# Mutating a helical minibinder against a potassium transporter subunit

## The starting interface

The starting design was a helical minibinder of 91 residues, directed at a Bacillales K+ transporter subunit that is peripherally bound to the cytoplasmic membrane.

Target: MQKSYAVFGLGQFGGSLVKAFHAKGAEVLGIDKSEEKVNEYSTYATYTICANAVDEKTLKQIGIRNIDHAFVSFGDDIEASILTSLLLIEMGVPKVWTKAQNDYHQKVLHKIGVHRIIHPEKDMAKRIASHITSEKMIDFVELSPNYSIVEIVATKKLDKRSLGDIDVRANFGCNIVGIKRDGHFIIAPSADDMIYENDILIVIGQNKDIETFEKKGD

Starting binder: SEQEEMEKLIKQMAEELYKAMKEGSSIKVIKSAQYFFYAYQKFLEEGGTVEDFVDIVYEKAEEVVEENGDEIDEKFMEFIDILVDTVEGMQ

Structure prediction before any mutation:
Amino acid sequence: MQKSYAVFGLGQFGGSLVKAFHAKGAEVLGIDKSEEKVNEYSTYATYTICANAVDEKTLKQIGIRNIDHAFVSFGDDIEASILTSLLLIEMGVPKVWTKAQNDYHQKVLHKIGVHRIIHPEKDMAKRIASHITSEKMIDFVELSPNYSIVEIVATKKLDKRSLGDIDVRANFGCNIVGIKRDGHFIIAPSADDMIYENDILIVIGQNKDIETFEKKGD
Amino acid sequence: SEQEEMEKLIKQMAEELYKAMKEGSSIKVIKSAQYFFYAYQKFLEEGGTVEDFVDIVYEKAEEVVEENGDEIDEKFMEFIDILVDTVEGMQ
């Protein structure tokens, strides 16, 4: 039985969430006070509704009681966020997810019983900082539209094979420029150098060739 | 001239790569590789050819080896070969 979703606020997060549900084939209702935003997401959402205010009457008219998950993602309007979340909970929506703007907003959402509190900007900032401060920063270093430097984790298929035996350049068209192993970096590995499972291979080449190597060297 | 500025840029890249390899710094080696591709893109934008770029790269890399002379010389030249192979494939 397919679940139904509603997204209140079609800003950057809410709009992206509607697109993500659409990509997975989910039924999603999008609600925003902006006619422009409603029109923008009308091709992704199952239904879009332009509503200037969210109140109990409006929620009943849109059939909110049939919604399994409701997401509240109002931008700067913390008061509307709290009120809408409270109304959704009181009307018996099983799962209410609300984007928190700050710590105080989160405290209020917690006290009124929001089932899930979301911190998309805070969580993304943590992911970005973790990525940049790690040696995996080169995972997605774009050299040109079609060429990159990437990190690839060596799987069992590559275990105990030399670079000369694999011959990545001849078979896949890309080059291994380094191997990370146990905190060490083997620069410009030679044909005699061995690869072991869980080594991090630093690969340079055309994006399509790197993708082929990643999939088939799996 | 623009040619002289580009050759200076390529020499600086080669020097930074050599130094990074002596230090064993993976971050600095990879940053030098990024700079290599930036220099290549600029060289092409100014009307250069891949063949001329490659000739300059080897000339400057050999100058760096002669000026420094170290046990990493062979590995350095092998890394230059990889970078050159990559840009030659970009054509």

All structures and effects described here came from computational prediction and assessment of the interface, not from measurement.

Binder helix 2 laid Ser26, Val29, Ile30, Gln34 and Phe37 across a hydrophobic target surface that included Val141, Leu143, Phe185 and Ile204. On helix 4, Phe79 and Ile82 covered target Val177, Lys75 hydrogen-bonded to the backbone of target Ala188, and Asp85 formed a salt bridge with target Arg169. Binder Thr86, Gly89 and Met90 gathered around target Tyr147, while Met21 of helix 1 met target Ile187. Every mutation below was in the binder.

## The Phe185 patch of the target and the binder's periphery

Round 1 introduced Ser26Ala in helix 2, and the modelled interface improved. Serine had rested against target Phe185, whereas alanine contacted both Phe185 and Lys180. A small side chain settling against the ring and the lysine together may explain the gain. This variant became the current lead.

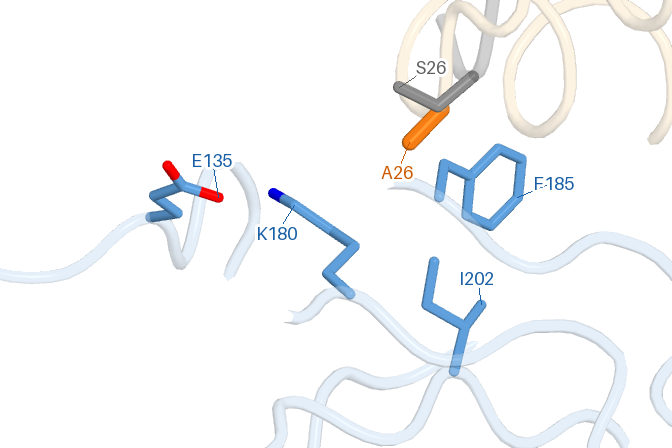
Ser26Ala near target Glu135, Lys180, Phe185 and Ile202, with the old side chain gray, the new one orange and target residues blue. Each close-up shows one of several predicted models, with close polar atoms joined by dashes; some don't hold up in repeat predictions, and the text doesn't count them.

Round 2 combined Gly24Gln, Val29Thr and Gly89Ala, leaving predicted binding essentially unchanged. Gln24, in a loop, added only a glancing contact with target Ile187. Thr29, similar in shape to valine, stayed against target Phe185, and Ala89 preserved the backbone hydrogen bond to target Tyr147. Binder Ile30 lost target Ile138. The set was not kept.

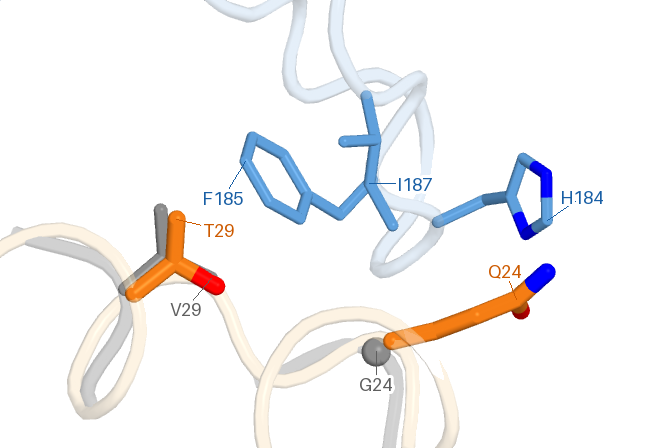
Val29Thr and Gly24Gln near target His184, Phe185 and Ile187.

In round 3, Gln12Glu made no appreciable difference to the modelled interface. Neither side chain at this helix 1 position engaged the target consistently, although binder Ile30 again lost target Ile138. The current lead stood.

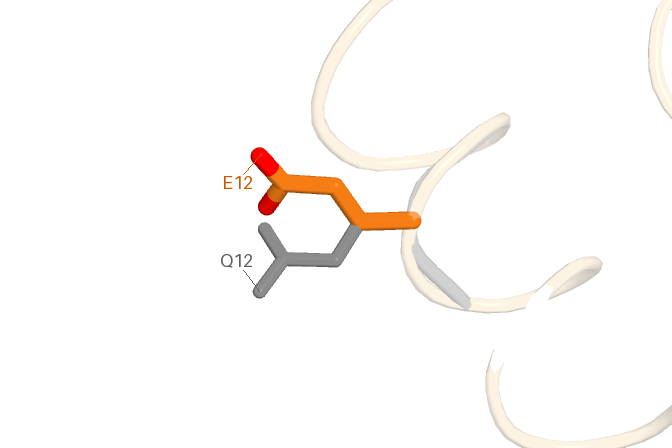
Gln12Glu, with the old binder laid onto the new pose and no target residue close enough to draw.

Round 4 paired Gly24Gln with Glu78Ala and was predicted to strengthen binding. Gln24 brushed target Phe185 and Ile187, where glycine had grazed only Phe185. On helix 4, Ala78 gave up the glutamate's marginal contact with target Ala188, and elsewhere binder Ile30 lost target Ile149. These contacts did not explain the gain, and neither mutation was tested alone. Both were carried forward.

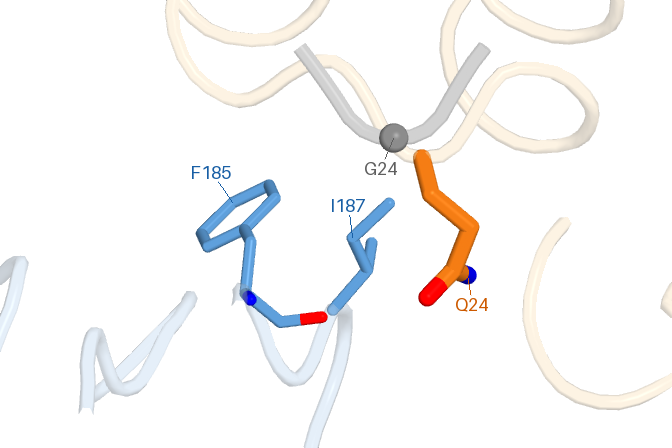
Gly24Gln beside target Phe185 and Ile187.

Round 5 applied Gln12Glu to the new lead, and predicted binding stayed level. The position still had no steady partner on the target, and the mutation was set aside.

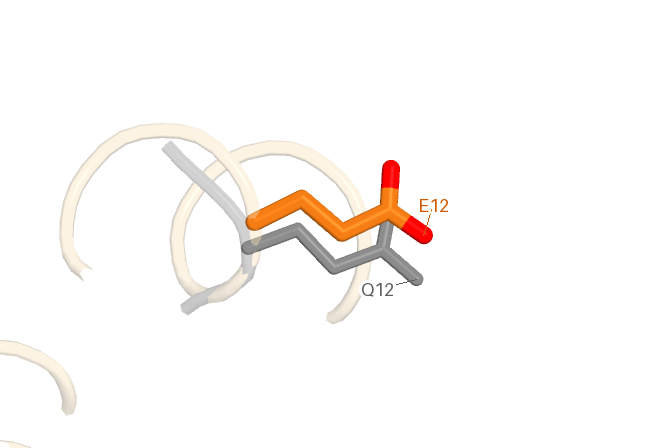
Gln12Glu, with no target residue near enough to show.

With Gln24Ile in round 6, the modelled interface neither improved nor deteriorated. Isoleucine replaced light contacts with target Phe185 and Ile187 by firmer packing against Phe185, and binder Ile30 gained target Val141. Extra hydrophobic contact at this edge seemed to offer little, and Gln24 remained.

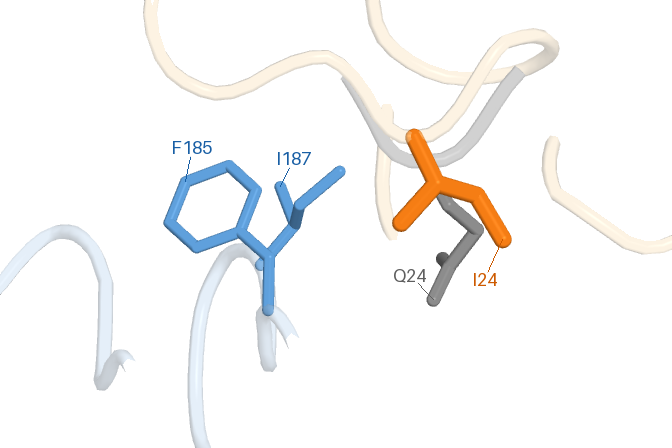
Gln24Ile beside target Phe185 and Ile187.

## Helices 2 and 4 across the target's strands

Round 7 introduced Gln34Tyr, Leu83Phe and Met90Tyr, which together were predicted to weaken binding. Tyr34 kept target Val141 and added Leu143, while Phe83 lost the leucine's faint contact with target Ile204. Tyr90 reached beyond target Tyr147 to Gly205, Gln206 and Asp209, hydrogen-bonding to Asp209 and the backbones of Gly173 and Gln206. Binder Ile82 gained target Ala188 and binder Thr86 bonded to target Asn175, but Thr86 and Gly89 both lost their hold on target Tyr147. That disruption may have outweighed the new contacts, and the variant was dropped.

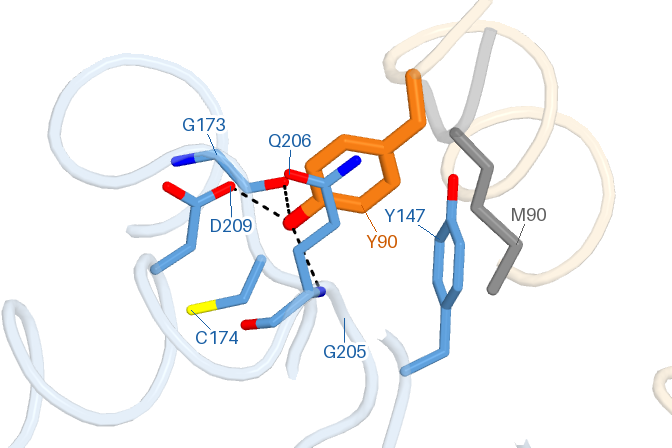
Met90Tyr among target Tyr147, Gly173, Cys174, Gly205, Gln206 and Asp209, with the old binder laid onto the new pose.

Met21Gly and Lys75Trp followed in round 8, and the modelled interface deteriorated sharply. In the current lead, Met21 lay against target Ile187, and Lys75 hydrogen-bonded to the backbones of target Ile187 and Ala188. The variant could not be placed reliably, so its contacts were unknown. Glycine can destabilize a helix and tryptophan cannot reproduce lysine's flexible hydrogen bonding, so either could have contributed. Neither was kept.

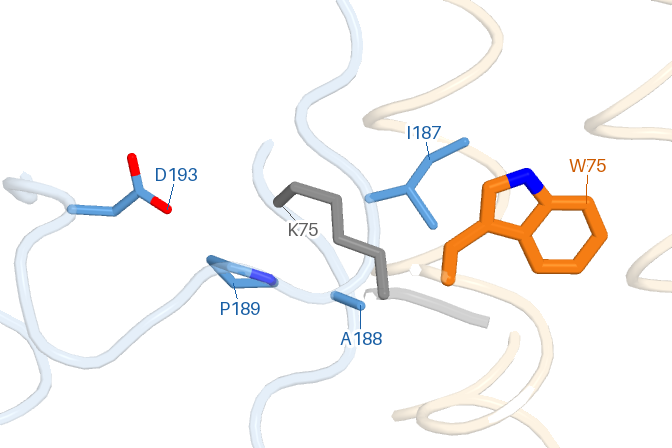
Lys75Trp near target Ile187, Ala188, Pro189 and Asp193, with the variant laid onto the earlier design's pose.

Round 9 made Leu83Glu, Asp85Trp and Gly89Val in helix 4, and predicted binding weakened. Trp85 leaned on target Arg169 but lacked the aspartate's salt bridge to it and hydrogen bond to target Asn175. Glu83 no longer grazed target Ile204, while Val89 retained the backbone bond to target Tyr147. The lost polar pairing and a charge in place of leucine were both plausible costs. The current lead was retained.

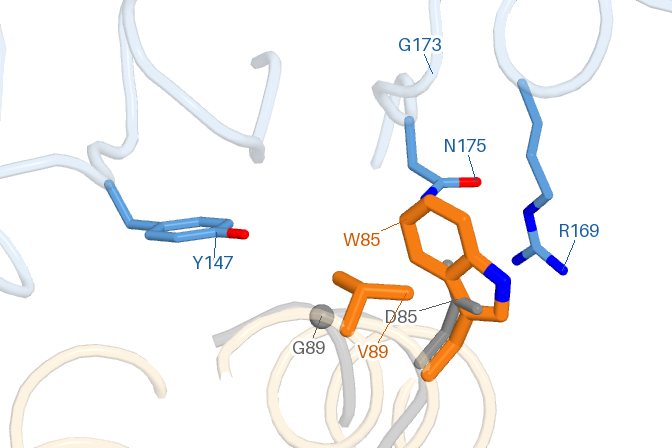
Asp85Trp and Gly89Val near target Tyr147, Arg169, Gly173 and Asn175.

In round 10, Ile30Trp with Asp85Glu was predicted to weaken binding greatly. Trp30 kept target Ile202 but exchanged Ile138 for Val177 and Phe185. Glu85 preserved the salt bridge to target Arg169 without the bond to Asn175, and binder Lys75 lost its bond to the backbone of target Ala188. The bulky ring may have shifted the binder, although its effect was not isolated. Both mutations were discarded.

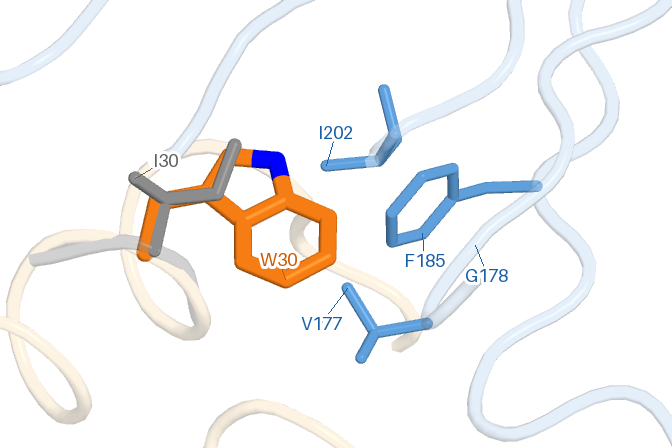
Ile30Trp near target Val177, Gly178, Phe185 and Ile202, with the old binder laid onto the new pose.

Round 11 tested Val29Leu alone, and the modelled interface deteriorated. Leucine kept target Phe185 and added Ile187, while binder Ile30 gained target Val141. The added contacts did not account for the result, though the longer side chain may have fitted less comfortably. Valine stayed.

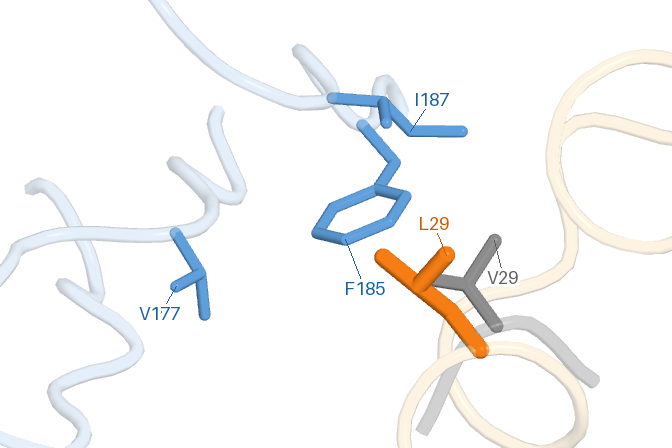
Val29Leu near target Val177, Phe185 and Ile187.

Ser25Trp, Gln41Met and Asp85Glu made up round 12 and were predicted to weaken binding. Loop residue 25 traded a slight contact with target Phe185 for one with Ile187, and Met41 lost the glutamine's tenuous contacts with target Leu143 and Ser144. Binder Ile30 also lost target Ile202. Glu85 again paired with target Arg169 but missed Asn175, suggesting that the shorter aspartate better served both partners. The set was not adopted.

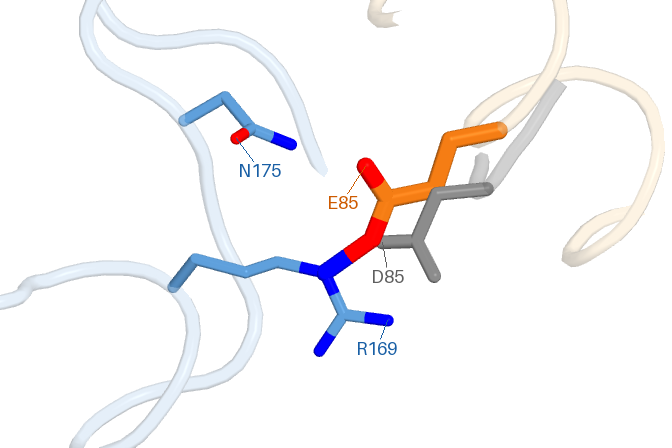
Asp85Glu beside target Arg169 and Asn175.

## Helices 1 and 2 around target Ile187 and Lys180

Round 13 combined Gln12Glu, Lys19Glu and Met21Ala, all in helix 1, and the modelled interface improved markedly. Positions 12 and 19 had no stable target contact before or after. Ala21 only skimmed target Ile187, against which methionine had packed. Meanwhile, binder Val29 gained target Ile187, binder Ile30 gained target Val141 and Ile149, and binder Phe79 lost target Ala188. The smaller residue may have let helix 2 settle closer, but the added negative charge could also have mattered. All three mutations entered the current lead.

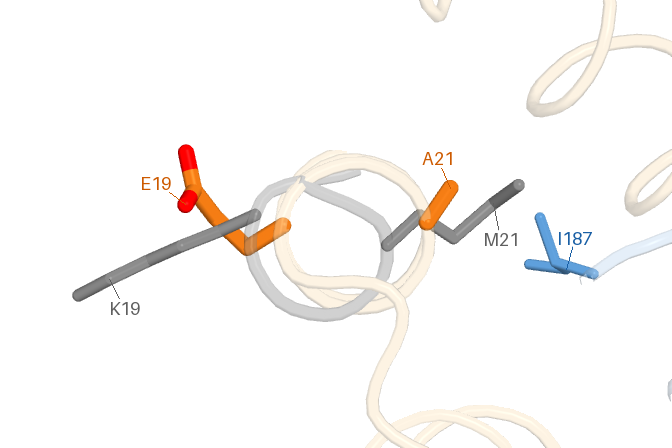
Met21Ala and Lys19Glu with target Ile187, the old binder laid onto the new pose.

With Ala21Met, Ala26Leu and Phe37Ile in round 14, the modelled interface deteriorated severely. Met21 again pressed against target Ile187, and binder Phe79 regained target Ala188. Leu26 kept target Phe185 but swapped Lys180 for Ile202, and Ile37 held target Leu143 while losing Ile204. Binder Val29 parted from target Phe185, and binder Glu45 lost its hydrogen bond and packing with target His110. Crowding at positions 21 and 26 and shorter reach at 37 may together have unseated helix 2. None was kept.

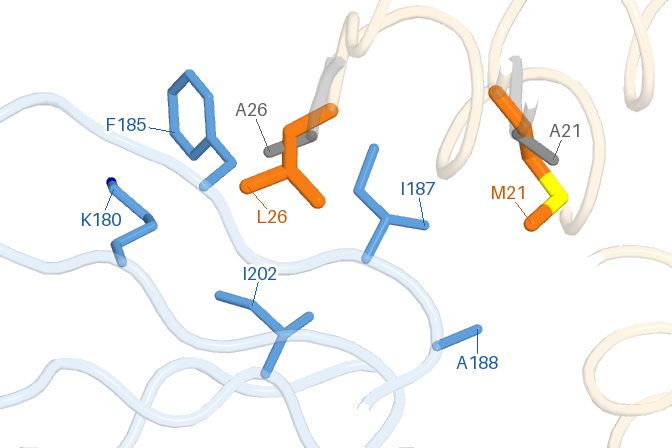
Ala26Leu and Ala21Met near target Lys180, Phe185, Ile187, Ala188 and Ile202, with the old binder laid onto the new pose.

Round 15 made the reversion Ala26Ser, with little change in predicted binding. Serine now contacted both target Lys180 and Phe185, as alanine did, so alanine's earlier advantage apparently depended on its surroundings. Ala26 was retained.

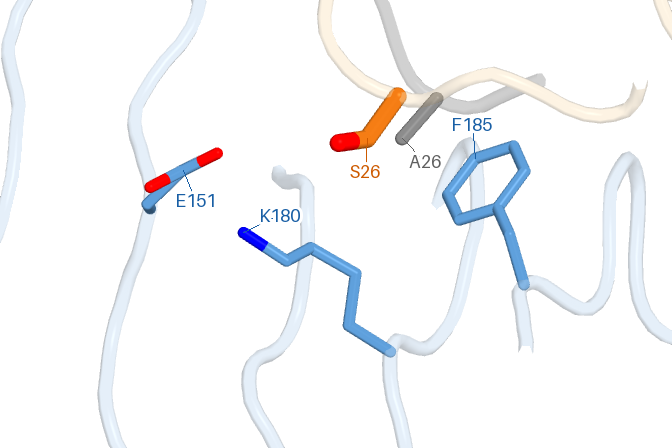
Ala26Ser near target Glu151, Lys180 and Phe185.

## The interface as a whole

The best design was that of round 13, carrying Gln12Glu, Lys19Glu, Met21Ala, Gly24Gln, Ser26Ala and Glu78Ala. Its interface was modelled with confidence, and it was predicted to bind far more strongly than the starting design.

Final binder: SEQEEMEKLIKEMAEELYEAAKEQSAIKVIKSAQYFFYAYQKFLEEGGTVEDFVDIVYEKAEEVVEENGDEIDEKFMAFIDILVDTVEGMQ

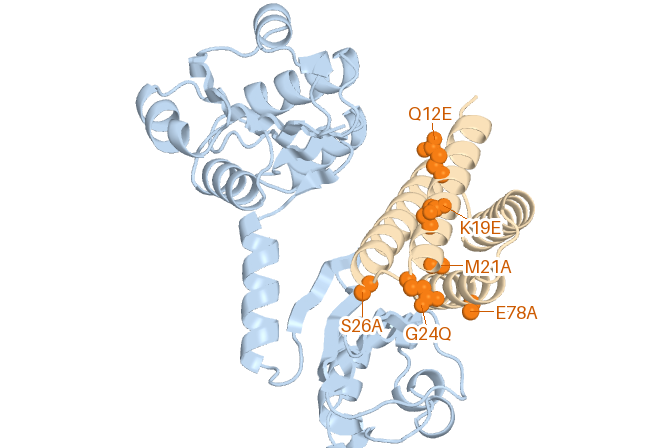
The final complex, with the target pale blue, the binder pale orange and side chains that differ from the start as orange spheres.

The predictions favored close hydrophobic coverage of the target's strands. On helix 2, this meant Val29 against target Phe185 and Ile187, Ile30 against target Val141 and Ile149, and aromatic Phe37 across target Leu143 and Ile204. On helix 4, Phe79 and Ile82 covered target Val177.

Polar anchors framed this surface. Binder Lys75 bonded to the backbone of target Ile187 and Ala188, binder Asp85 bridged target Arg169 and Asn175, and binder Glu45 met target His110. Binder Thr86, Met90 and the Gly89 backbone held target Tyr147.

The predictions also favored alanine or serine at binder position 26, and alanine at 21 in company with glutamates at 12 and 19. They disfavored leucine at 29, as well as combinations that enlarged residue 26 or 30, replaced Lys75 or Asp85, or loosened the contacts with target Tyr147. Larger side chains often added contacts without improving the modelled interface, so preserving the fit and the anchors appeared to matter more than adding bulk.